# Designing a minibinder for an archaeal DUF3194 protein

The target is a DUF3194 domain-containing protein from Archaea.

Target sequence: MNEIEVEQEVIDFIKKHKRDYRVSTTCYGPVILPVDVKPPKDTDLRIKIGDNTLFVSIVQARYITKVTKSMLCGVDEVARKKCSIL

Starting binder sequence: SIDFAKAFKADPKLKKIEKGLLKLKKQLEKIEKTIKSEKLRRKERVKAKKKLLRGAAKKGVISKKAAKRIIKAVKKGLVGNLPLVIASITAGDD

Here is the predicted structure of the unmutated complex.
């Protein structure tokens, strides 16, 4: 399925920061990170948001139907969630 | 994720890397707690994060390429939750 909904807060975040981001996997679940840190793959889904692209890894695209603001935790200054594997 | 953790525990080399990643995570969490209390010392926080990331790369816990990308992003203020960033890198490329 290529249709993944993007929560308005995520849309607003990307438009404000004017950068490309990628949704990818962690032990905690999906996370949004700048492509500078997590480069996109050719197999990623591409969602245009303003002049930028939100990439969604094909691994995550199988399991999520919506990109939510909770996935923005990777750009927080403070670790708010604990990975049970690490 | 559960299968990934089981593979780490079965391979001695991967188990050593897992222990190094947990140590790095704990060290980064300590810095982030200090960050909450020291708003005016951003340069010191960035320096501490760079030192930990470079050390982890030198020990082979993360690749040198990954460390360089993360350090550059930290200096630009693009990421802050480094334990989660590290978790993303260890989960693979997707």
């Amino acid at each position: 399925m290529n249709e993944i909904e993007v929560e308005q807060e995520v849309i607003d975040f990307i438009k404000k920061h004017k950068r490309d981001y990628r949704v990818s996997t962690t032990c905690y679940g999906p996370v949004i990170l700048p492509v500078d840190v997590k480069p996109p793959k050719d197999t990623d889904l591409r969602i245009k948001i303003g002049d930028n692209t939100l990439f969604v890894s094909i691994v995550q695209a199988r399991y999520i139907t919506k990109v939510t603001k909770s996935m923005l935790c990777g750009v927080d200054e403070v670790a708010r969630k604990k990975c049970s594997i690490l | 994720s559960i299968d990934f953790a089981k593979a780490f525990k079965a391979d001695p080399k991967l188990k050593k890397i897992e222990k190094g990643l947990l140590k790095l995570k704990k060290q980064l969490e300590k810095i982030e707690k200090t960050i909450k209390s020291e708003k005016l010392r951003r340069k010191e926080r960035v320096k501490a994060k760079k030192k930990l990331l470079r050390g982890a790369a030198k020990k082979g816990v993360i690749s040198k390429k990954a460390a360089k990308r993360i350090i550059k992003a930290v200096k630009k203020g693009l990421v802050g939750n480094l334990p989660l960033v590290i978790a993303s890198i260890t989960a693979g490329d997707d």

All structures and effects described here are predictions from a structural model, unverified by measurement.

## Round 1: L84I

What happens when L84, in the binder's fifth helix, becomes isoleucine?

The substitution is predicted to be advantageous. Leucine rests against target T26, V31 and C73; isoleucine gives up T26, keeps the others and adds Y28, G74 and C83. Branching nearer the backbone may fit this largely nonpolar patch better. This design becomes the current lead.

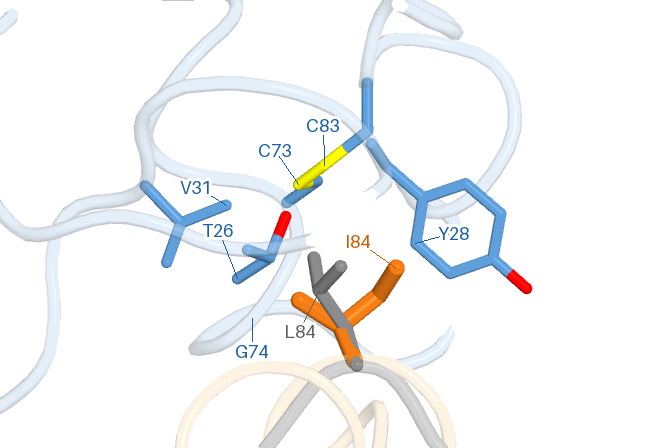
L84I among target T26, Y28, V31, C73, G74 and C83, with the old side chain gray, the new one orange and target residues blue. Throughout, dashed lines are the polar contacts of just the one model drawn; the description keeps to bonds found in a majority of the models.

## Round 2: V79N and V85I

How does the current lead respond to V79N in a loop and V85I in helix 5?

The pair is predicted to be very damaging. Binder V79 lies against target P34, and binder V85 grazes target L33, V37 and G74. Neither replacement holds a contact, and the binder shifts position. Polar asparagine may suit the proline ring poorly, or isoleucine may need too much room.

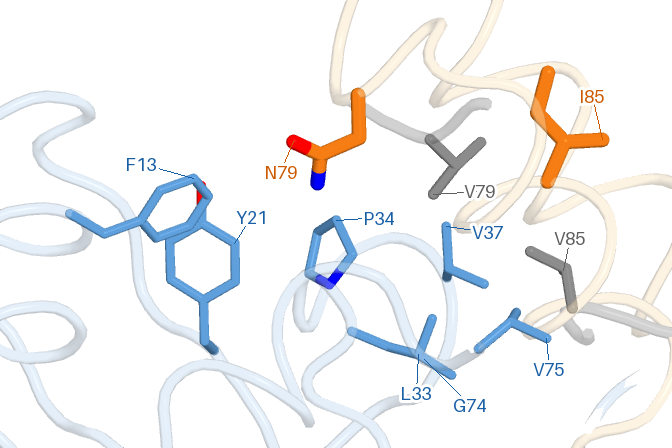
V79N and V85I with target residues including L33, P34, V37 and G74.

## Round 3: A48V and T90I

What follows from A48V in binder helix 3 and T90I in helix 5?

Together they are computed to be favorable. Neither position engages the target steadily, before or after, so direct contacts do not explain the gain. Elsewhere, binder I2 and F4 now meet target Y28, and F4 also reaches target C83, perhaps because the more hydrophobic side chains adjust how the helices sit together. Both substitutions join the current lead.

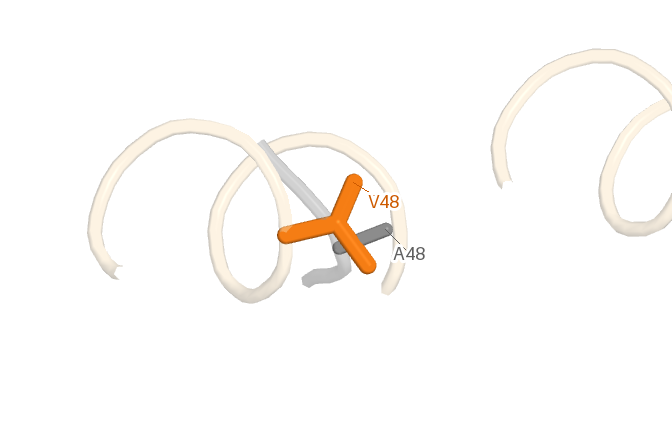
A48V, with no target residue near enough to draw.

## Round 4: S88D

What does a negative charge do in place of S88, in binder helix 5?

S88D is expected to hurt greatly. Serine hydrogen-bonds to target S24, K38 and the T25 backbone. Aspartate keeps the S24 bond and forms a salt bridge with K38, but loses the T25 bond and presses against target T26 and L33. Partly burying a larger, charged group probably costs more than the bridge returns.

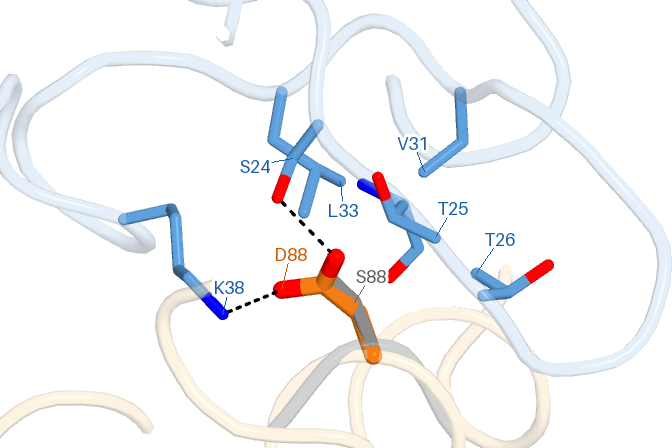
S88D with target S24, T25, T26, V31, L33 and K38.

## Round 5: F4W and S88L

How do the bulkier F4W, in binder helix 1, and S88L fare together?

They are computed to be strongly unfavorable. Tryptophan retains phenylalanine's contacts with target Y28 and I85 but loses C73, C83 and S84. Leucine trades serine's hydrogen bonds for nonpolar contact with target T26, V31 and L33. That trade is a plausible cause, although neither substitution is tested alone.

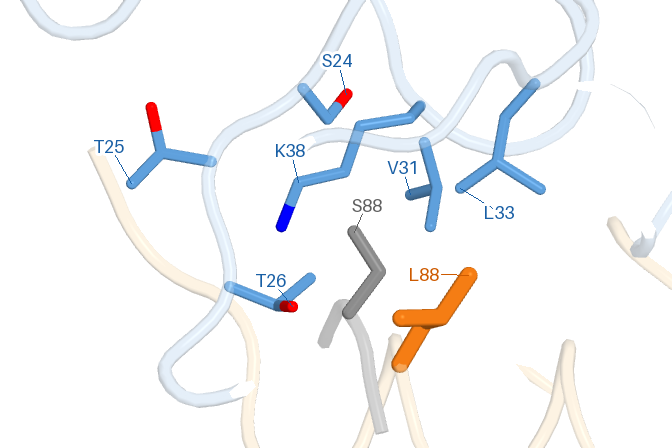
S88L beside target S24, T25, T26, V31, L33 and K38.

## Round 6: L22G and A73S

What is the effect of L22G in binder helix 2 with A73S in helix 4?

The pair is predicted to be tolerated, with no clear change. Glycine removes leucine's contact with target L86, while serine, like alanine, only brushes target D36 and V37. This particular L86 contact appears dispensable. The current lead stays as it is.

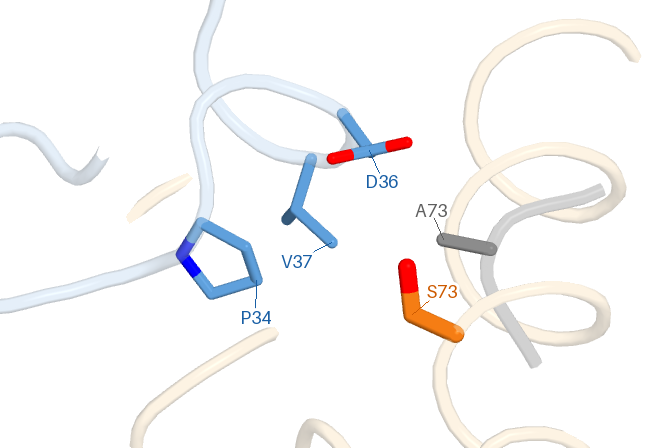
A73S near target P34, D36 and V37.

## Round 7: L78E and D94W

What if the binder gains a loop charge through L78E and loses a terminal one through D94W?

The combination is predicted to be damaging. Binder L78 touches target R19 and D36; glutamate forms a salt bridge with the former but sits near the latter's like charge. Binder D94 hydrogen-bonds to target T25 and S57 and pairs with K38, whereas tryptophan only skims the surface. Losing that polar network likely contributes.

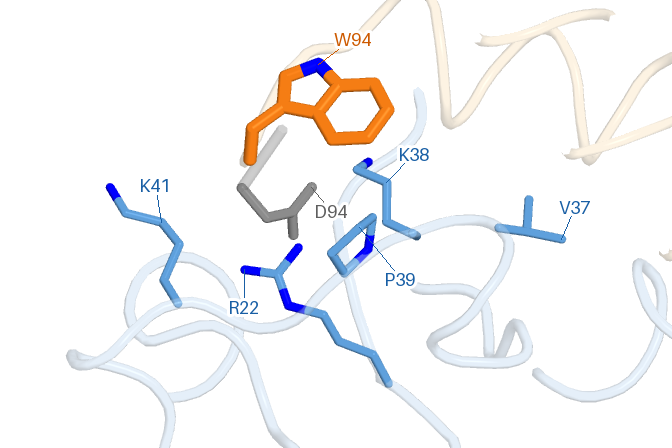
D94W, with the old binder laid onto the new pose, near target R22, V37, K38, P39 and K41.

## Round 8: F4I

How does the design fare when F4I removes an aromatic ring from binder helix 1?

The substitution is predicted to be tolerated, about level with the current lead. Phenylalanine reaches target Y28, C73, C83, S84 and I85, while isoleucine keeps only I85. The ring's wider reach apparently adds little. F4I is not carried forward.

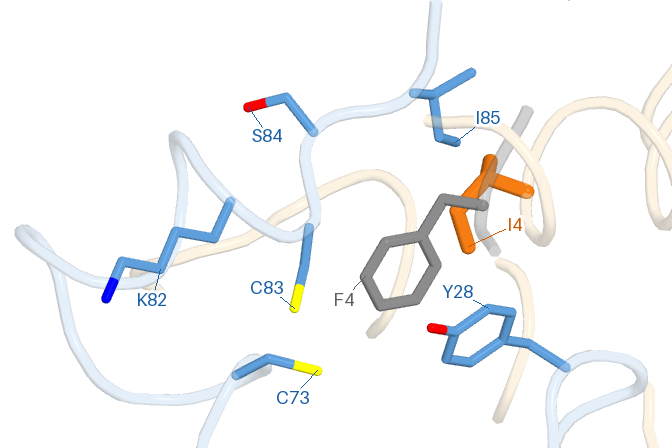
F4I with target Y28, C73, K82, C83, S84 and I85.

## Round 9: R45K and S88T

What comes of the conservative pair R45K, in binder helix 3, and S88T?

It is expected to hurt. Lysine loses arginine's salt bridge with target E77. Threonine leans against target T26, L33 and K38 without making serine's hydrogen bonds. Its extra methyl may turn the hydroxyl away from those partners, though the lost bridge could also matter.

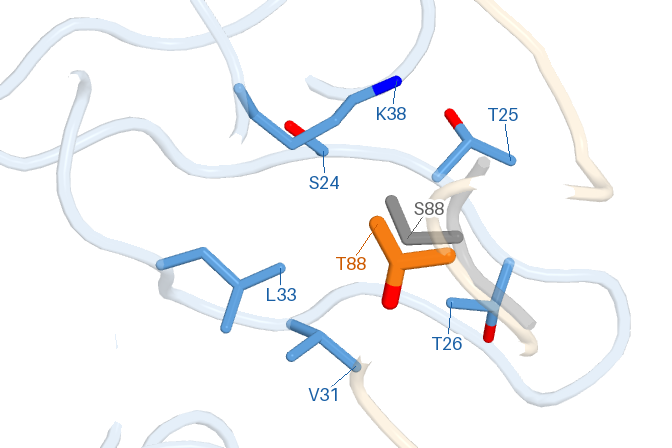
S88T among target S24, T25, T26, V31, L33 and K38.

## Round 10: G77K and A87S

How does the binder take G77K in a loop with A87S in helix 5?

The result is computed to be highly unfavorable. Glycine lies at the edge of target E77, yet lysine finds no lasting partner. Serine exchanges alanine's contact with target T26 for C27 and Y28, hydrogen-bonding to the C27 backbone. The pose shifts, and binder I2 and F4 leave target Y28. Lost loop flexibility or the new hydroxyl could be responsible.

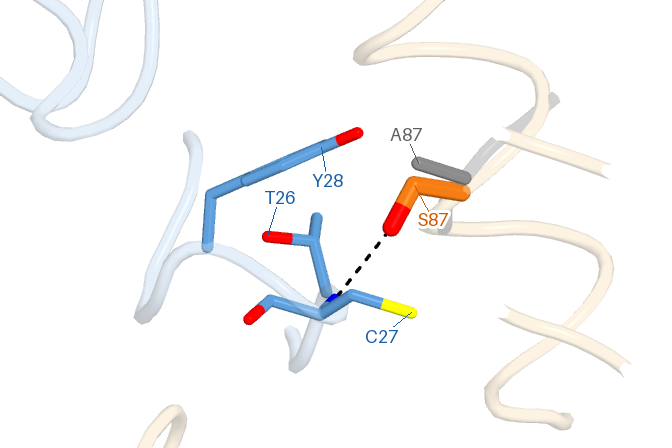
A87S beside target T26, C27 and Y28.

## Round 11: F4Y and K49Q

What happens with F4Y in binder helix 1 and K49Q in helix 3?

The pair is expected to help. Tyrosine keeps target Y28 and I85 but lets go of C73, C83 and S84, and glutamine loses lysine's salt bridge with target E77. These losses do not explain the improvement. It may arise elsewhere, as binder V79, I84 and D94 gain contact with target P34, I85 and V59, respectively. Both substitutions enter the current lead.

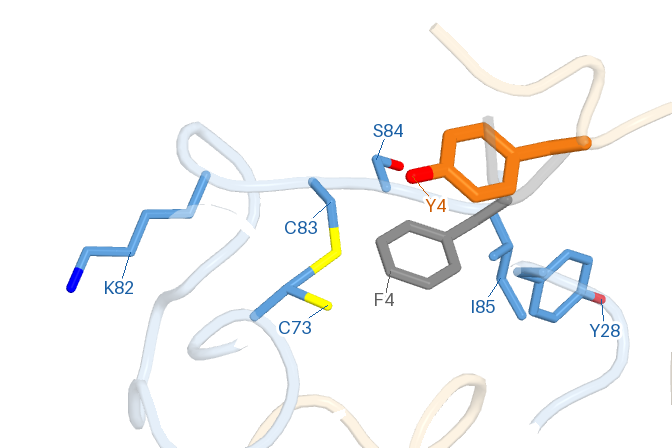
F4Y with target Y28, C73, K82, C83, S84 and I85.

## Round 12: P83F and D94E

What do larger side chains bring with P83F in helix 5 and D94E at the binder's end?

They are predicted to be severely damaging. Proline touches target I85, whereas phenylalanine reaches Y28 and L86, and binder Y4 loses its own contact with target Y28. Glutamate preserves most of aspartate's interactions but not the hydrogen bond to target S57. The new ring may displace binder Y4, and the longer acid may fit less precisely.

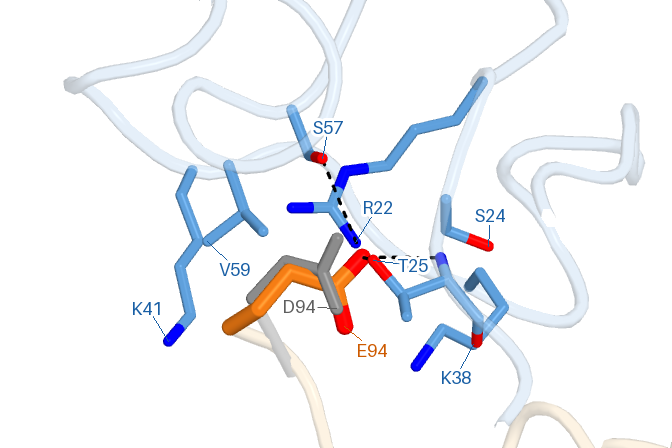
D94E with target residues including S24, T25, S57 and V59.

## Round 13: I2G and A73K

How does I2G, near the binder's N terminus, work with A73K in helix 4?

The combination is expected to hurt badly. Glycine removes a faint contact with target Y28. Where alanine only grazes target V37, lysine lies against it and forms a salt bridge with D36, but also approaches positive R19. Binder N81 meanwhile loses its hold on target C73 and G74. Repulsion and the disturbed loop may outweigh the bridge.

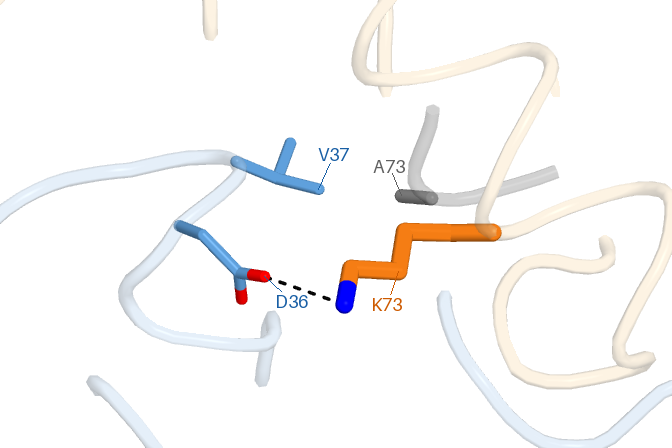
A73K next to target D36 and V37.

## Round 14: S88Q

What does glutamine, neutral and polar, do in place of binder S88?

S88Q is computed to be strongly unfavorable. In the current lead, serine hydrogen-bonds to target K38 through both side chain and backbone. Glutamine loses those bonds, finds the target's T25 backbone and spreads across S24, T26, V31, L33 and K38. Binder I84 and A87 lose target Y28 and T26, respectively, suggesting that the longer side chain unseats helix 5.

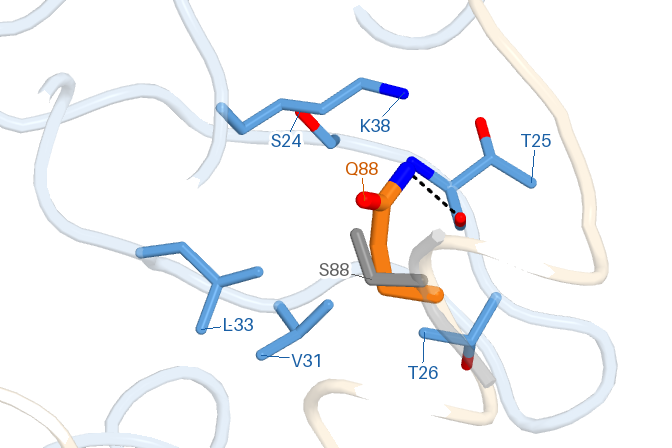
S88Q among target S24, T25, T26, V31, L33 and K38.

## Round 15: L21K and L78F

What results from replacing two binder leucines, with L21K in helix 2 and L78F in a loop?

The pair is predicted to be very damaging. Lysine drops leucine's contact with target L86, and binder F8 and K25 also lose interactions with that residue. Phenylalanine keeps target R19 and adds D36. A charge may disrupt the nonpolar cluster around the target's C terminus, but a cost from the ring cannot be excluded.

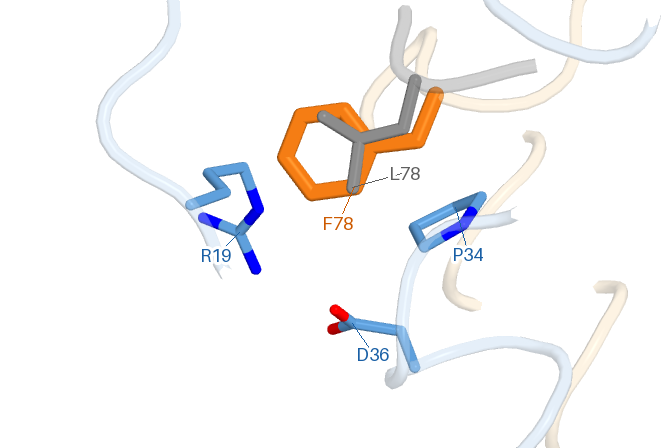
L78F near target R19, P34 and D36.

## Round 16: G80E and S88A

How do G80E, in a binder loop, and S88A affect the current lead?

They are computed to be unfavorable. Glycine has only glancing contacts; glutamate adds a backbone hydrogen bond with target G74 and a salt bridge with R80, but sits near negative E77. Alanine keeps the backbone bond to target K38 and loses the hydroxyl's bond. Either the repulsion or the missing hydroxyl could explain the decline.

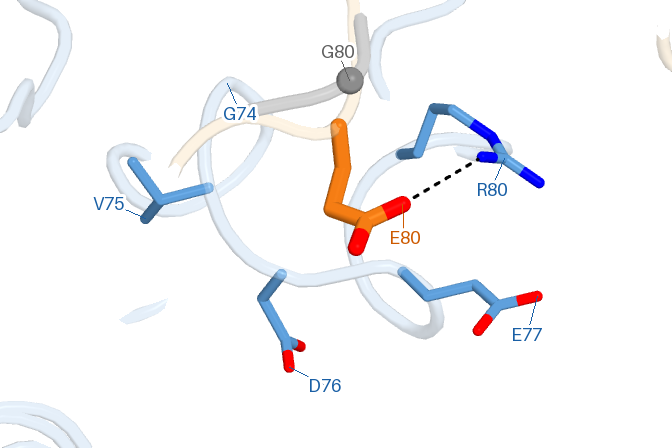
G80E with target G74, V75, D76, E77 and R80.

## Round 17: R69F

What happens when R69, in binder helix 4, becomes phenylalanine?

R69F is expected to hurt greatly. Arginine donates a hydrogen bond to the backbone of target V37; phenylalanine touches that residue but cannot make the bond. Binder V79 and I84 also lose target P34 and I85, respectively. This position seems to need arginine's hydrogen bonding or charge more than nonpolar bulk.

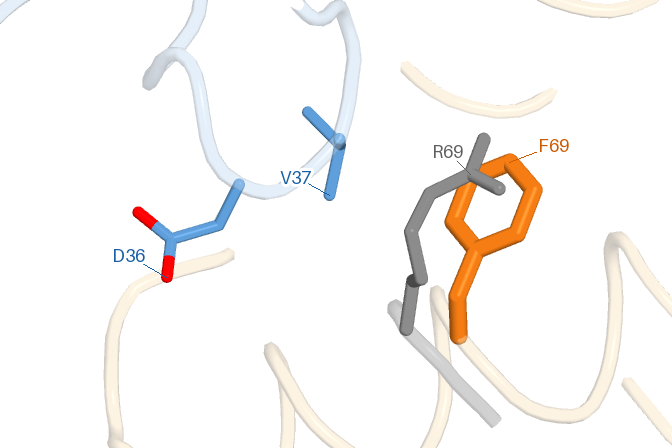
R69F beside target D36 and V37.

## Round 18: G80A and S88Q

How does S88Q fare when accompanied by G80A in the binder loop?

The pair is predicted to be severely damaging. Alanine turns glycine's light touch into a backbone hydrogen bond with target G74 and contacts with V75, D76 and E77. Glutamine again forfeits serine's bonds to target K38, and binder I84 again loses target Y28. Since S88Q alone is very damaging, it probably suffices to explain this result.

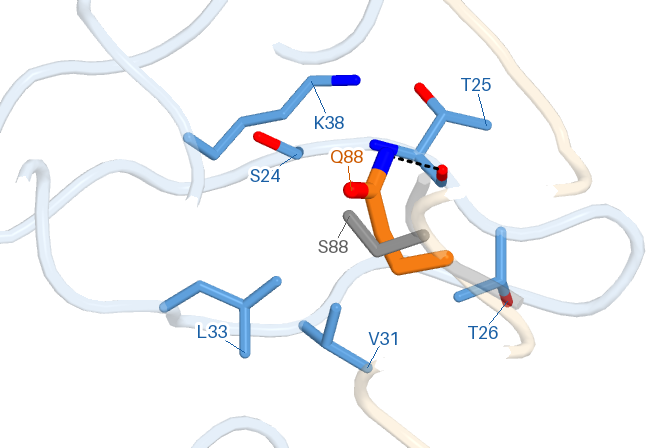
S88Q with target S24, T25, T26, V31, L33 and K38.

## The final design

The best design is the lead from round 11, carrying F4Y, A48V, K49Q, I84 in place of L84, and T90I. Together these substitutions are predicted to be highly advantageous relative to the start, and the interface is modelled with confidence.

Final binder sequence: SIDYAKAFKADPKLKKIEKGLLKLKKQLEKIEKTIKSEKLRRKERVKVQKKLLRGAAKKGVISKKAAKRIIKAVKKGLVGNLPIVIASIIAGDD

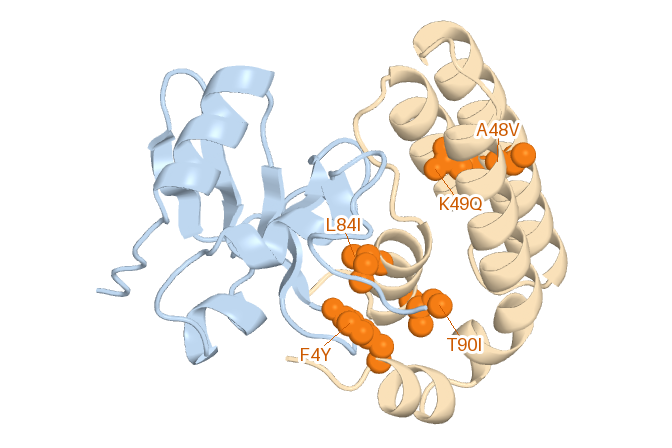
The final complex, with the target pale blue, the binder pale orange and side chains that differ from the start as orange spheres.

## What this target wants from a binder

The predictions favor an interface centered on binder helix 5 and the tail after it. Isoleucine is preferred to leucine at binder position 84, against target Y28, V31, C73, G74 and I85. Binder position 88 favors a small serine that hydrogen-bonds to target K38: aspartate and glutamine are each very damaging alone, and pairs containing leucine, threonine or alanine also lose ground. Binder R69, which bonds to the target's V37 backbone, is much preferred to phenylalanine.

Paired substitutions give less certain support for keeping binder D94 against target T25 and S57, a compact P83 and A87, and nonpolar binder L21 and V79 against target L86 and P34. Binder position 4 is more permissive, accepting isoleucine as well as phenylalanine or tyrosine. A48V with T90I, and F4Y with K49Q, are favored as pairs, with no credit assignable to either member.

The predictions argue against crowding position 88, trading hydrogen bonds for bulk, and adding a charge where the target offers a like charge beside the opposite one. A new salt bridge or broader contact does not by itself signal stronger predicted binding.